The target was the bacterial ribonuclease VapC.

Target sequence: MIVVDTSVWIDWFQNKSTPQVTTLDDIGDLTDVLIGDIILLEILQGERSDKLAAAIHSRLKRFGFVPMLTPELAVKAAANYRKLRGLGKTVRKTADLIIGTYCIEHGHKLLQNDRDFQPMADHLGLQLA

Starting nanobody, numbered sequentially along the chain: QVQLVESGGGSVQAGGSLRLSCAASGSTSKILLFGWFRQAPGKEREGVAALNKFLDFTYYADSVKGRFTVSLDNAKNTVYLQMNSLKPEDTALYYCAAALEYDEKEFDPSQYDYWGQGTQVTVSA

Computed backbone of the complex, before any changes:
Amino acid sequence: MIVVDTSVWIDWFQNKSTPQVTTLDDIGDLTDVLIGDIILLEILQGERSDKLAAAIHSRLKRFGFVPMLTPELAVKAAANYRKLRGLGKTVRKTADLIIGTYCIEHGHKLLQNDRDFQPMADHLGLQLA
Amino acid sequence: QVQLVESGGGSVQAGGSLRLSCAASGSTSKILLFGWFRQAPGKEREGVAALNKFLDFTYYADSVKGRFTVSLDNAKNTVYLQMNSLKPEDTALYYCAAALEYDEKEFDPSQYDYWGQGTQVTVSA
């Protein structure tokens, strides 16, 4: 499965020409694409009105929605943070730590345009799409 | 790439209606946003209405809300501006515009990549 990060979704809605938007557009089977609840929150919280957020939400309903954070995942995410800190690395945003840990634990690829994920890819086995 | 041709302008008495058309041709499949702008003599060009093609979402300036409606006929690549309850202050040269990307500035001329030549709307008291 492929999890798509918030910044790629925003670029996709804005019709930006990025490699990540191209990769997303080229996915033939939309059931391979997952939207985490934390990612959905980040997409919608940035909208200027309830009506615009609803229009965007409606367009995303054709993809699979998944809950990302559980107490079990939180323990693993915290351990991942400490492992990276021991290597002199950090993941600045807690949401990115959760998203990356979710992808590692479920064997999903992450499609992203955010260097905050690079330490997890380099050291924790996060697979980038 | 994209050419825009407006039509449907003319003269009408206050309270009347007009329908403007903007036919798009060329590489139209990449258009994300259509906009309608107007410019009265001695005034700055102002955004009136816009339509996001992907979201099927419309935007209106406060001065025209409830009176103007923007719509799109995808099969004809034609965007319309239905103008009802027209007022003398609606008198202006009306422009169609199109953008390939959206930067959340639907009423700012800098948002748009392509422009039509304009069609005159005159509303007499």

All structures and binding outcomes here came from computation, and none was measured.

The first variant changed binder Glu101 to Asn, Tyr102 to Thr and Glu104 to Asp, all in CDR3. Glu101 had formed a salt bridge with target Lys16, Tyr102 had hydrogen-bonded to target Gln14 and Arg48, and Glu104 had grazed those two. Judged against the starting design, predicted binding improved, and this variant became the parent. Asn101 gave up the salt bridge and rested on target Asn15. Thr102 kept the backbone-to-backbone bond with Gln14, packed against it and added a backbone bond to Lys16, while Asp104 bonded to Gln14 and Arg48. Shorter side chains may have seated the loop better, though no single substitution could be credited.

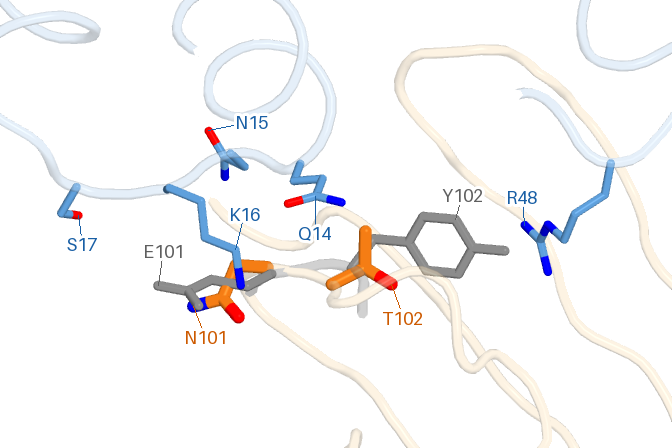
Glu101 to Asn and Tyr102 to Thr near target Gln14, Asn15, Lys16 and Arg48, with old side chains gray, new ones orange and target residues blue. In every panel, a dashed line is a polar contact in that particular model; some don't hold up in repeat predictions, and the text doesn't count them.

In CDR2, binder Phe54 went to Lys and Leu55 to Ile. Phe54 had packed on target Trp12, Phe13 and Arg59, and Leu55 on target Phe13 and Ile56. In a word, the prediction was better, and both substitutions joined the parent. Lys54 still lay against Trp12 and Phe13 but also hydrogen-bonded to the Trp12 backbone and target Asn15, while Ile55 extended its packing to Arg59. Lysine's hydrocarbon stem and polar tip plausibly suited this partly aromatic, partly polar site.

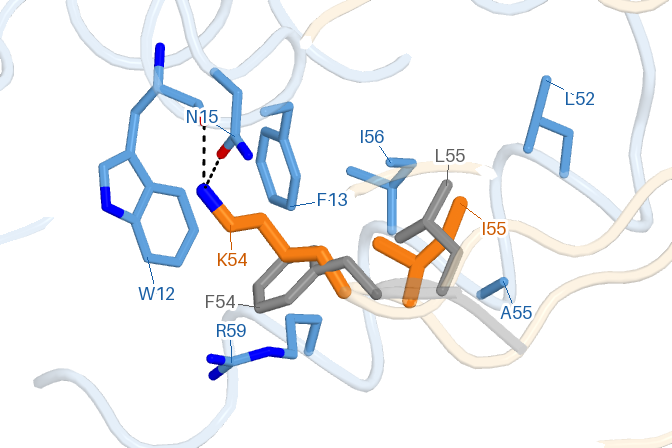
Phe54 to Lys and Leu55 to Ile near target Trp12, Phe13, Asn15, Ile56 and Arg59.

Next came binder Lys30 to Arg, Asn101 to Ala and Asp103 to Ser. Lys30, in CDR1, had brushed target Asn15, Asn101 had packed on it, and Asp103 had paired with target Lys16. The model expected greatly diminished binding. Arg30 made a backbone bond to Asn15 and Ala101 kept the packing, but Ser103 found no steady partner and binder Thr102 lost its bond to Lys16. Releasing Lys16 was a likely cost.

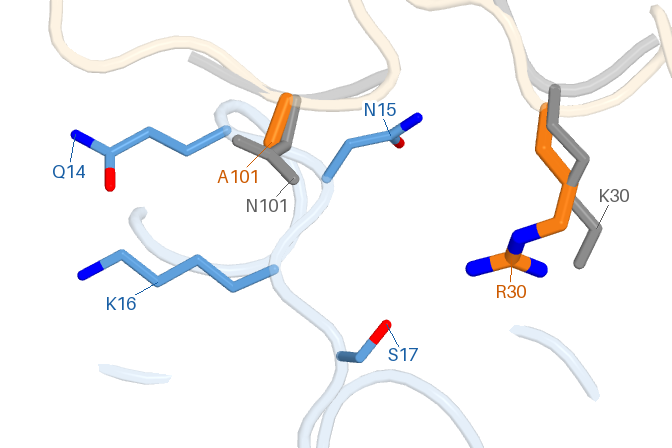
Asn101 to Ala and Lys30 to Arg near target Gln14, Asn15 and Lys16.

Binder Ile55 to Trp was combined with Tyr59 to Gln and Asp103 to Glu. Ile55 had sat against target Phe13, Ile56 and Arg59, Tyr59 had skimmed target Arg48 and Leu52, and Asp103 had engaged target Lys16. These substitutions were predicted to make binding much weaker. The complex could not be modelled reliably, so crowding by tryptophan remained only a guess.

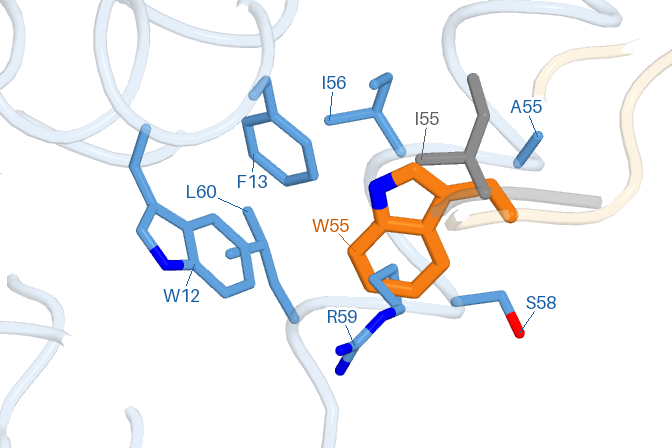
Ile55 to Trp, laid onto the parent's pose, near target Phe13, Ile56 and Arg59.

Binder Leu32 then went to Ile and Thr102 to Arg. Leu32, in CDR1, had packed on target Gln14 and Asn15, and Thr102 had held target Gln14 and Lys16. The modelled association deteriorated sharply. Ile32 kept both neighbours, but Arg102 lost the Lys16 bond and brought positive charge close to target Arg48, suggesting repulsion. Binder Lys54 also let go of Asn15.

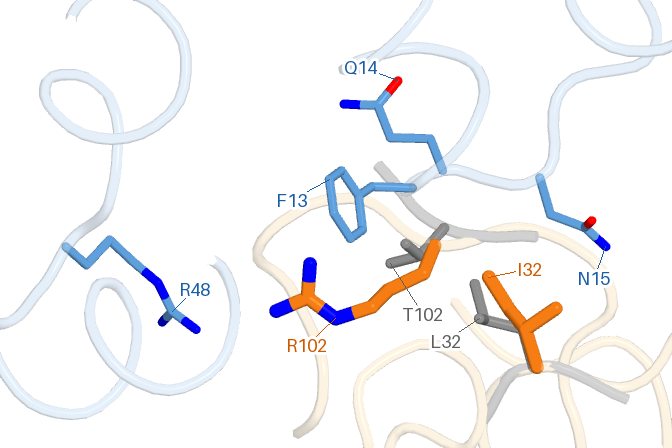
Leu32 to Ile and Thr102 to Arg near target Gln14, Asn15 and Arg48.

Another variant carried binder Lys54 to Arg, Tyr59 to Glu and Thr102 to Trp. On the target, Lys54 had touched Trp12, Phe13, Asn15 and Arg59, Tyr59 had lain loosely by Arg48 and Leu52, and Thr102 had bonded to Gln14 and Lys16. Against the parent, computed binding was greatly diminished. Arg54 and Glu59 gained salt bridges to target Asp25 and Lys51 respectively, and Trp102 reached Leu52. However, binder Asp103 lost Lys16, and binder Asp104 lost Gln14 and approached the like charge of target Glu47. Disturbing CDR3 may have outweighed the new charge pairs.

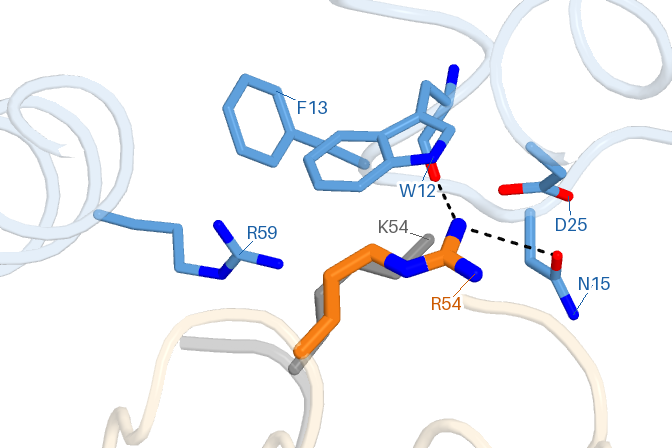
Lys54 to Arg near target Trp12, Phe13, Asn15, Asp25 and Arg59.

Binder Ile55 to Met was paired with Asn101 to Asp. Ile55 had contacted target Phe13, Ile56 and Arg59, and Asn101 target Asn15. The prediction, put briefly, was far worse. Asp101 still touched Asn15, but Met55 missed Arg59 and binder Lys54 slipped off Phe13. Looser CDR2 packing or the added negative charge could have contributed, though the contacts changed little for so large a drop.

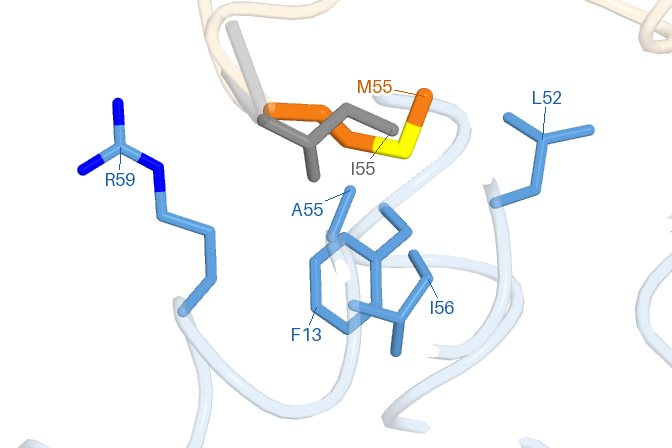
Ile55 to Met near target Phe13, Ile56 and Arg59.

Binder Leu32 to Gly came with Leu100 to Thr. Leu32 had covered target Gln14 and Asn15, and Leu100 had made a backbone bond to Asn15. Given these substitutions, the model expected much poorer binding. Thr100 kept its bond, but Gly32 hardly reached Asn15, and binder Lys54 lost its hydrogen bonds to Asn15 and target Trp12. The leucine at 32 may have supported that arrangement.

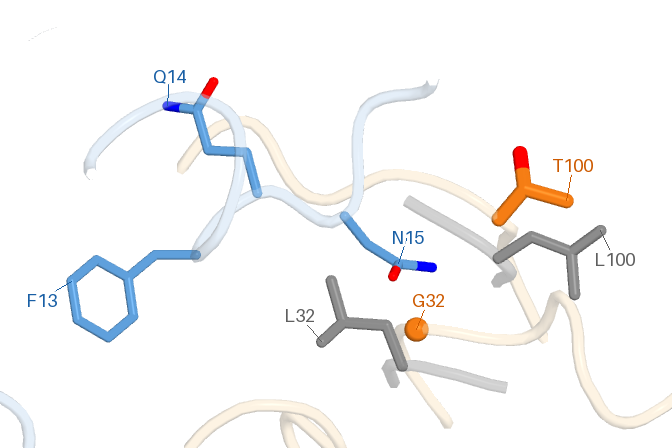
Leu32 to Gly and Leu100 to Thr near target Phe13, Gln14 and Asn15.

Binder Leu32 to Ile was tried with Thr102 to Lys. The old residues had both packed on target Gln14, with Leu32 also touching target Asn15 and Thr102 bonding to target Lys16. Binding was predicted to be far weaker. Ile32 kept its packing, while Lys102 sat near target Arg48 and the bonds from binder Thr102 and Asp103 to Lys16 disappeared. Repulsion again seemed likely, but both variants with a positive residue here also carried Ile32.

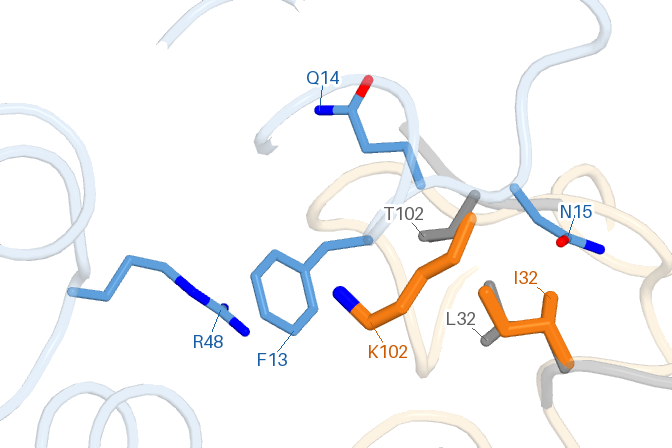
Leu32 to Ile and Thr102 to Lys near target Gln14, Asn15 and Arg48.

Binder Lys54 went to Tyr, Phe57 to Leu and Thr102 to Ser. Lys54 had bonded to target Trp12, Asn15 and Arg59, Phe57 had lain across target Lys51, Leu52 and Ala55, and Thr102 had held target Gln14 and Lys16. The computed association fell off steeply. No dependable pose emerged, leaving no contacts to explain it.

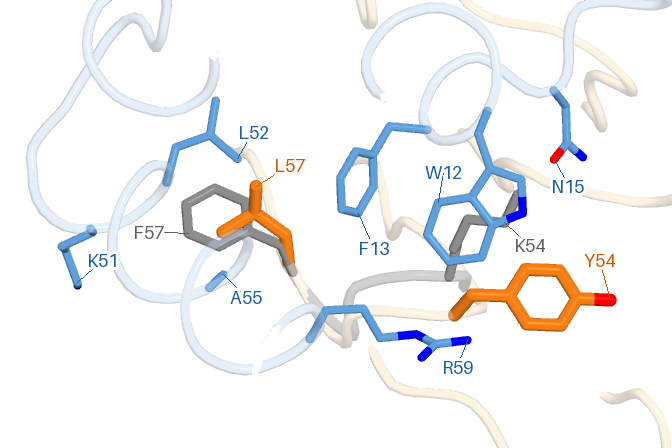
Lys54 to Tyr and Phe57 to Leu, laid onto the parent's pose, near target Trp12, Asn15, Lys51 and Leu52.

The next substitutions were binder Phe57 to Ser, Asn101 to Thr and Asp103 to Leu. The old residues had respectively met the target's Lys51 to Ala55 helical stretch, Asn15 and Lys16. Relative to the parent, predicted binding was greatly reduced. Ser57 only grazed target Leu52, Thr101 touched lightly, and Leu103 had no lasting contact. Losing both aromatic packing and a salt bridge probably mattered.

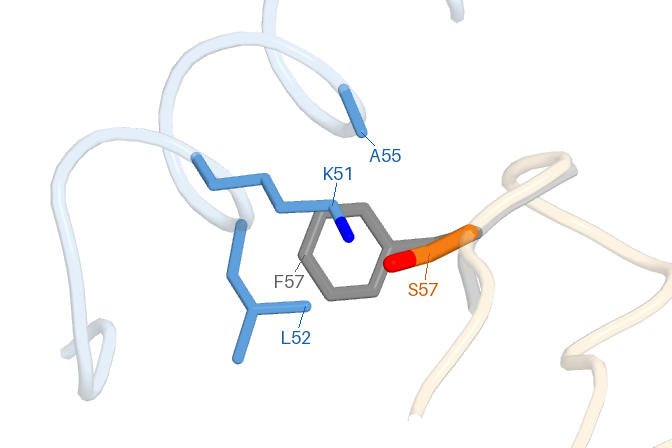
Phe57 to Ser near target Lys51, Leu52 and Ala55.

Binder Leu32 to Ile, Lys54 to Leu and Thr102 to Val were made together. Leu32 had packed on target Gln14 and Asn15, Lys54 had bonded to target Trp12, Asn15 and Arg59, and Thr102 to Gln14 and target Lys16. The forecast, in short, was much worse. The binder could not be placed with confidence, so the removal of two polar side chains was only a possible cause.

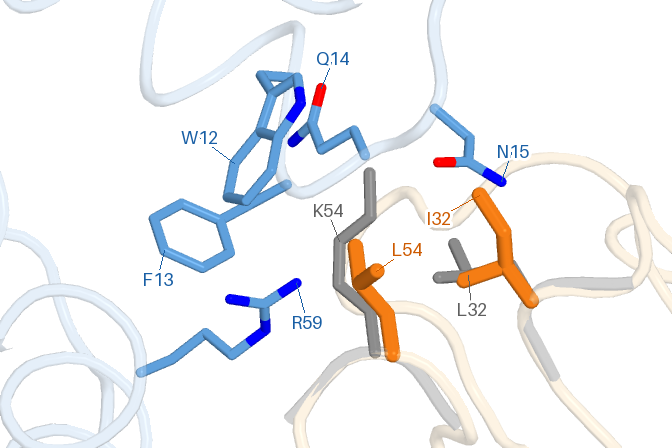
Lys54 to Leu and Leu32 to Ile, laid onto the parent's pose, near target Trp12, Phe13, Gln14 and Asn15.

Binder Lys54 to Leu was also paired with Thr102 to Tyr, the starting residue. Lys54 had combined packing with hydrogen bonds around target Trp12 and Asn15, and Thr102 had engaged target Gln14 and Lys16. The model anticipated a large decline in binding. Leu54 packed on Trp12 and target Phe13 but lacked lysine's side-chain bonds. Tyr102 regained target Arg48, while binder Asp103 lost Lys16 and binder Asp104 lost Gln14. As with tryptophan, a ring at 102 may have displaced its neighbours.

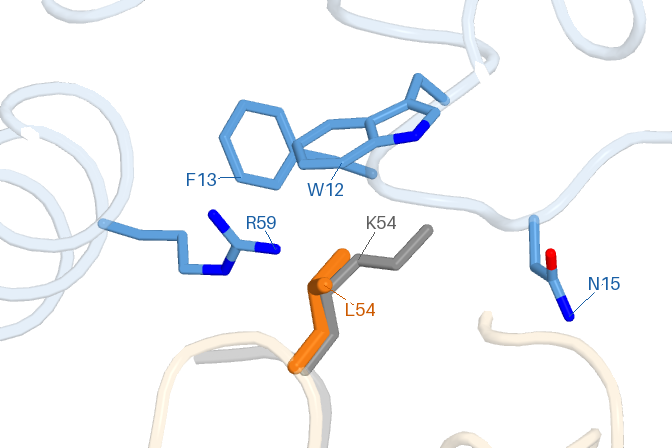
Lys54 to Leu near target Trp12, Phe13, Asn15 and Arg59.

Binder Asn101 and Asp104 each went to Thr. Asn101 had rested on target Asn15, and Asp104 had bonded to target Gln14 and Arg48. The pair was predicted to weaken binding. Thr101 kept Asn15 and Thr104 kept the backbone bond to Arg48, but the Gln14 bond vanished, and binder Thr102 lost its Gln14 packing and its bond to target Lys16. The carboxylate at 104 may have helped hold the loop in place.

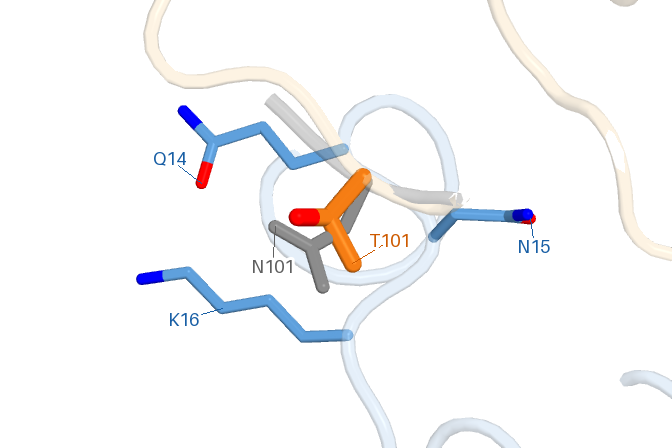
Asn101 to Thr near target Gln14, Asn15 and Lys16.

Binder Leu32 went to Tyr, Phe57 to Ile and Asp104 to Tyr. Leu32 had touched target Gln14 and Asn15, Phe57 target Lys51, Leu52 and Ala55, and Asp104 target Gln14 and Arg48. The predicted association worsened greatly. With no trustworthy structure, crowding by the tyrosines could not be separated from loss of the Phe57 ring.

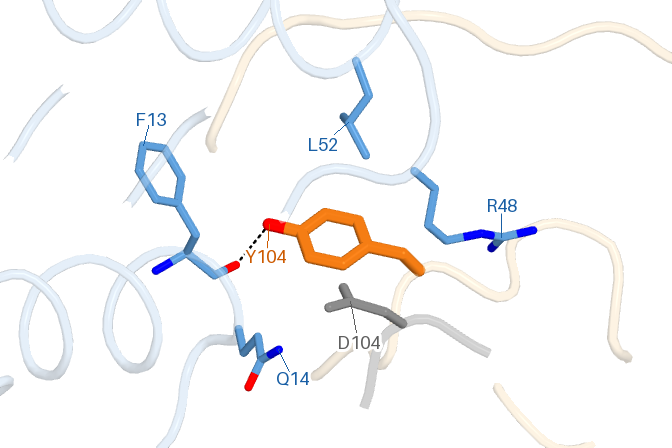
Asp104 to Tyr near target Phe13, Gln14, Arg48 and Leu52.

The best design overall was the second variant, carrying Phe54 to Lys, Leu55 to Ile, Glu101 to Asn, Tyr102 to Thr and Glu104 to Asp. It had a confidently modelled interface and was predicted to bind better than the start.

Final sequence: QVQLVESGGGSVQAGGSLRLSCAASGSTSKILLFGWFRQAPGKEREGVAALNKKIDFTYYADSVKGRFTVSLDNAKNTVYLQMNSLKPEDTALYYCAAALNTDDKEFDPSQYDYWGQGTQVTVSA

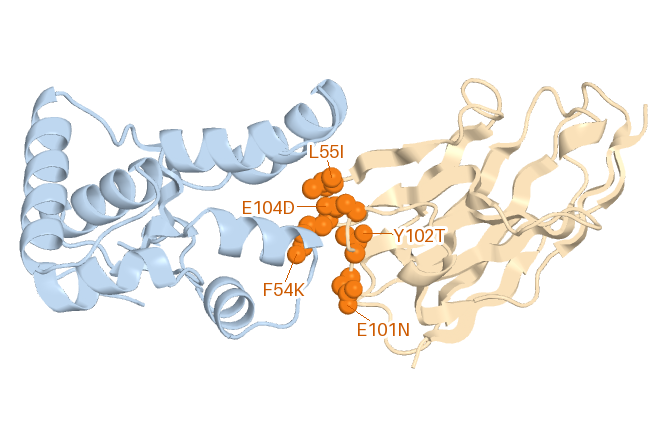
The final complex, with the target pale blue, the binder pale orange and side chains that differ from the start as orange spheres.

Since substitutions always came in groups, preferences at single positions remained inferences. In CDR2, the predictions favored a lysine at binder 54 that both packed and hydrogen-bonded around target Trp12, Phe13 and Asn15, a branched hydrophobic Ile55 against target Phe13, Ile56 and Arg59, and an aromatic Phe57 across target Lys51, Leu52 and Ala55. Along target Gln14, Asn15 and Lys16, they favored binder Leu32 for packing, backbone bonds from binder 100 and 102, and compact polar side chains at 101 and 102. Acidic binder residues completed the interface, with Asp103 at target Lys16, Asp104 at target Gln14 and Glu106 at target Arg48. The predictions argued against positive charge or large rings at binder 102, stripping the side chains at 32 or 57, and trading established hydrogen bonds for new salt bridges elsewhere.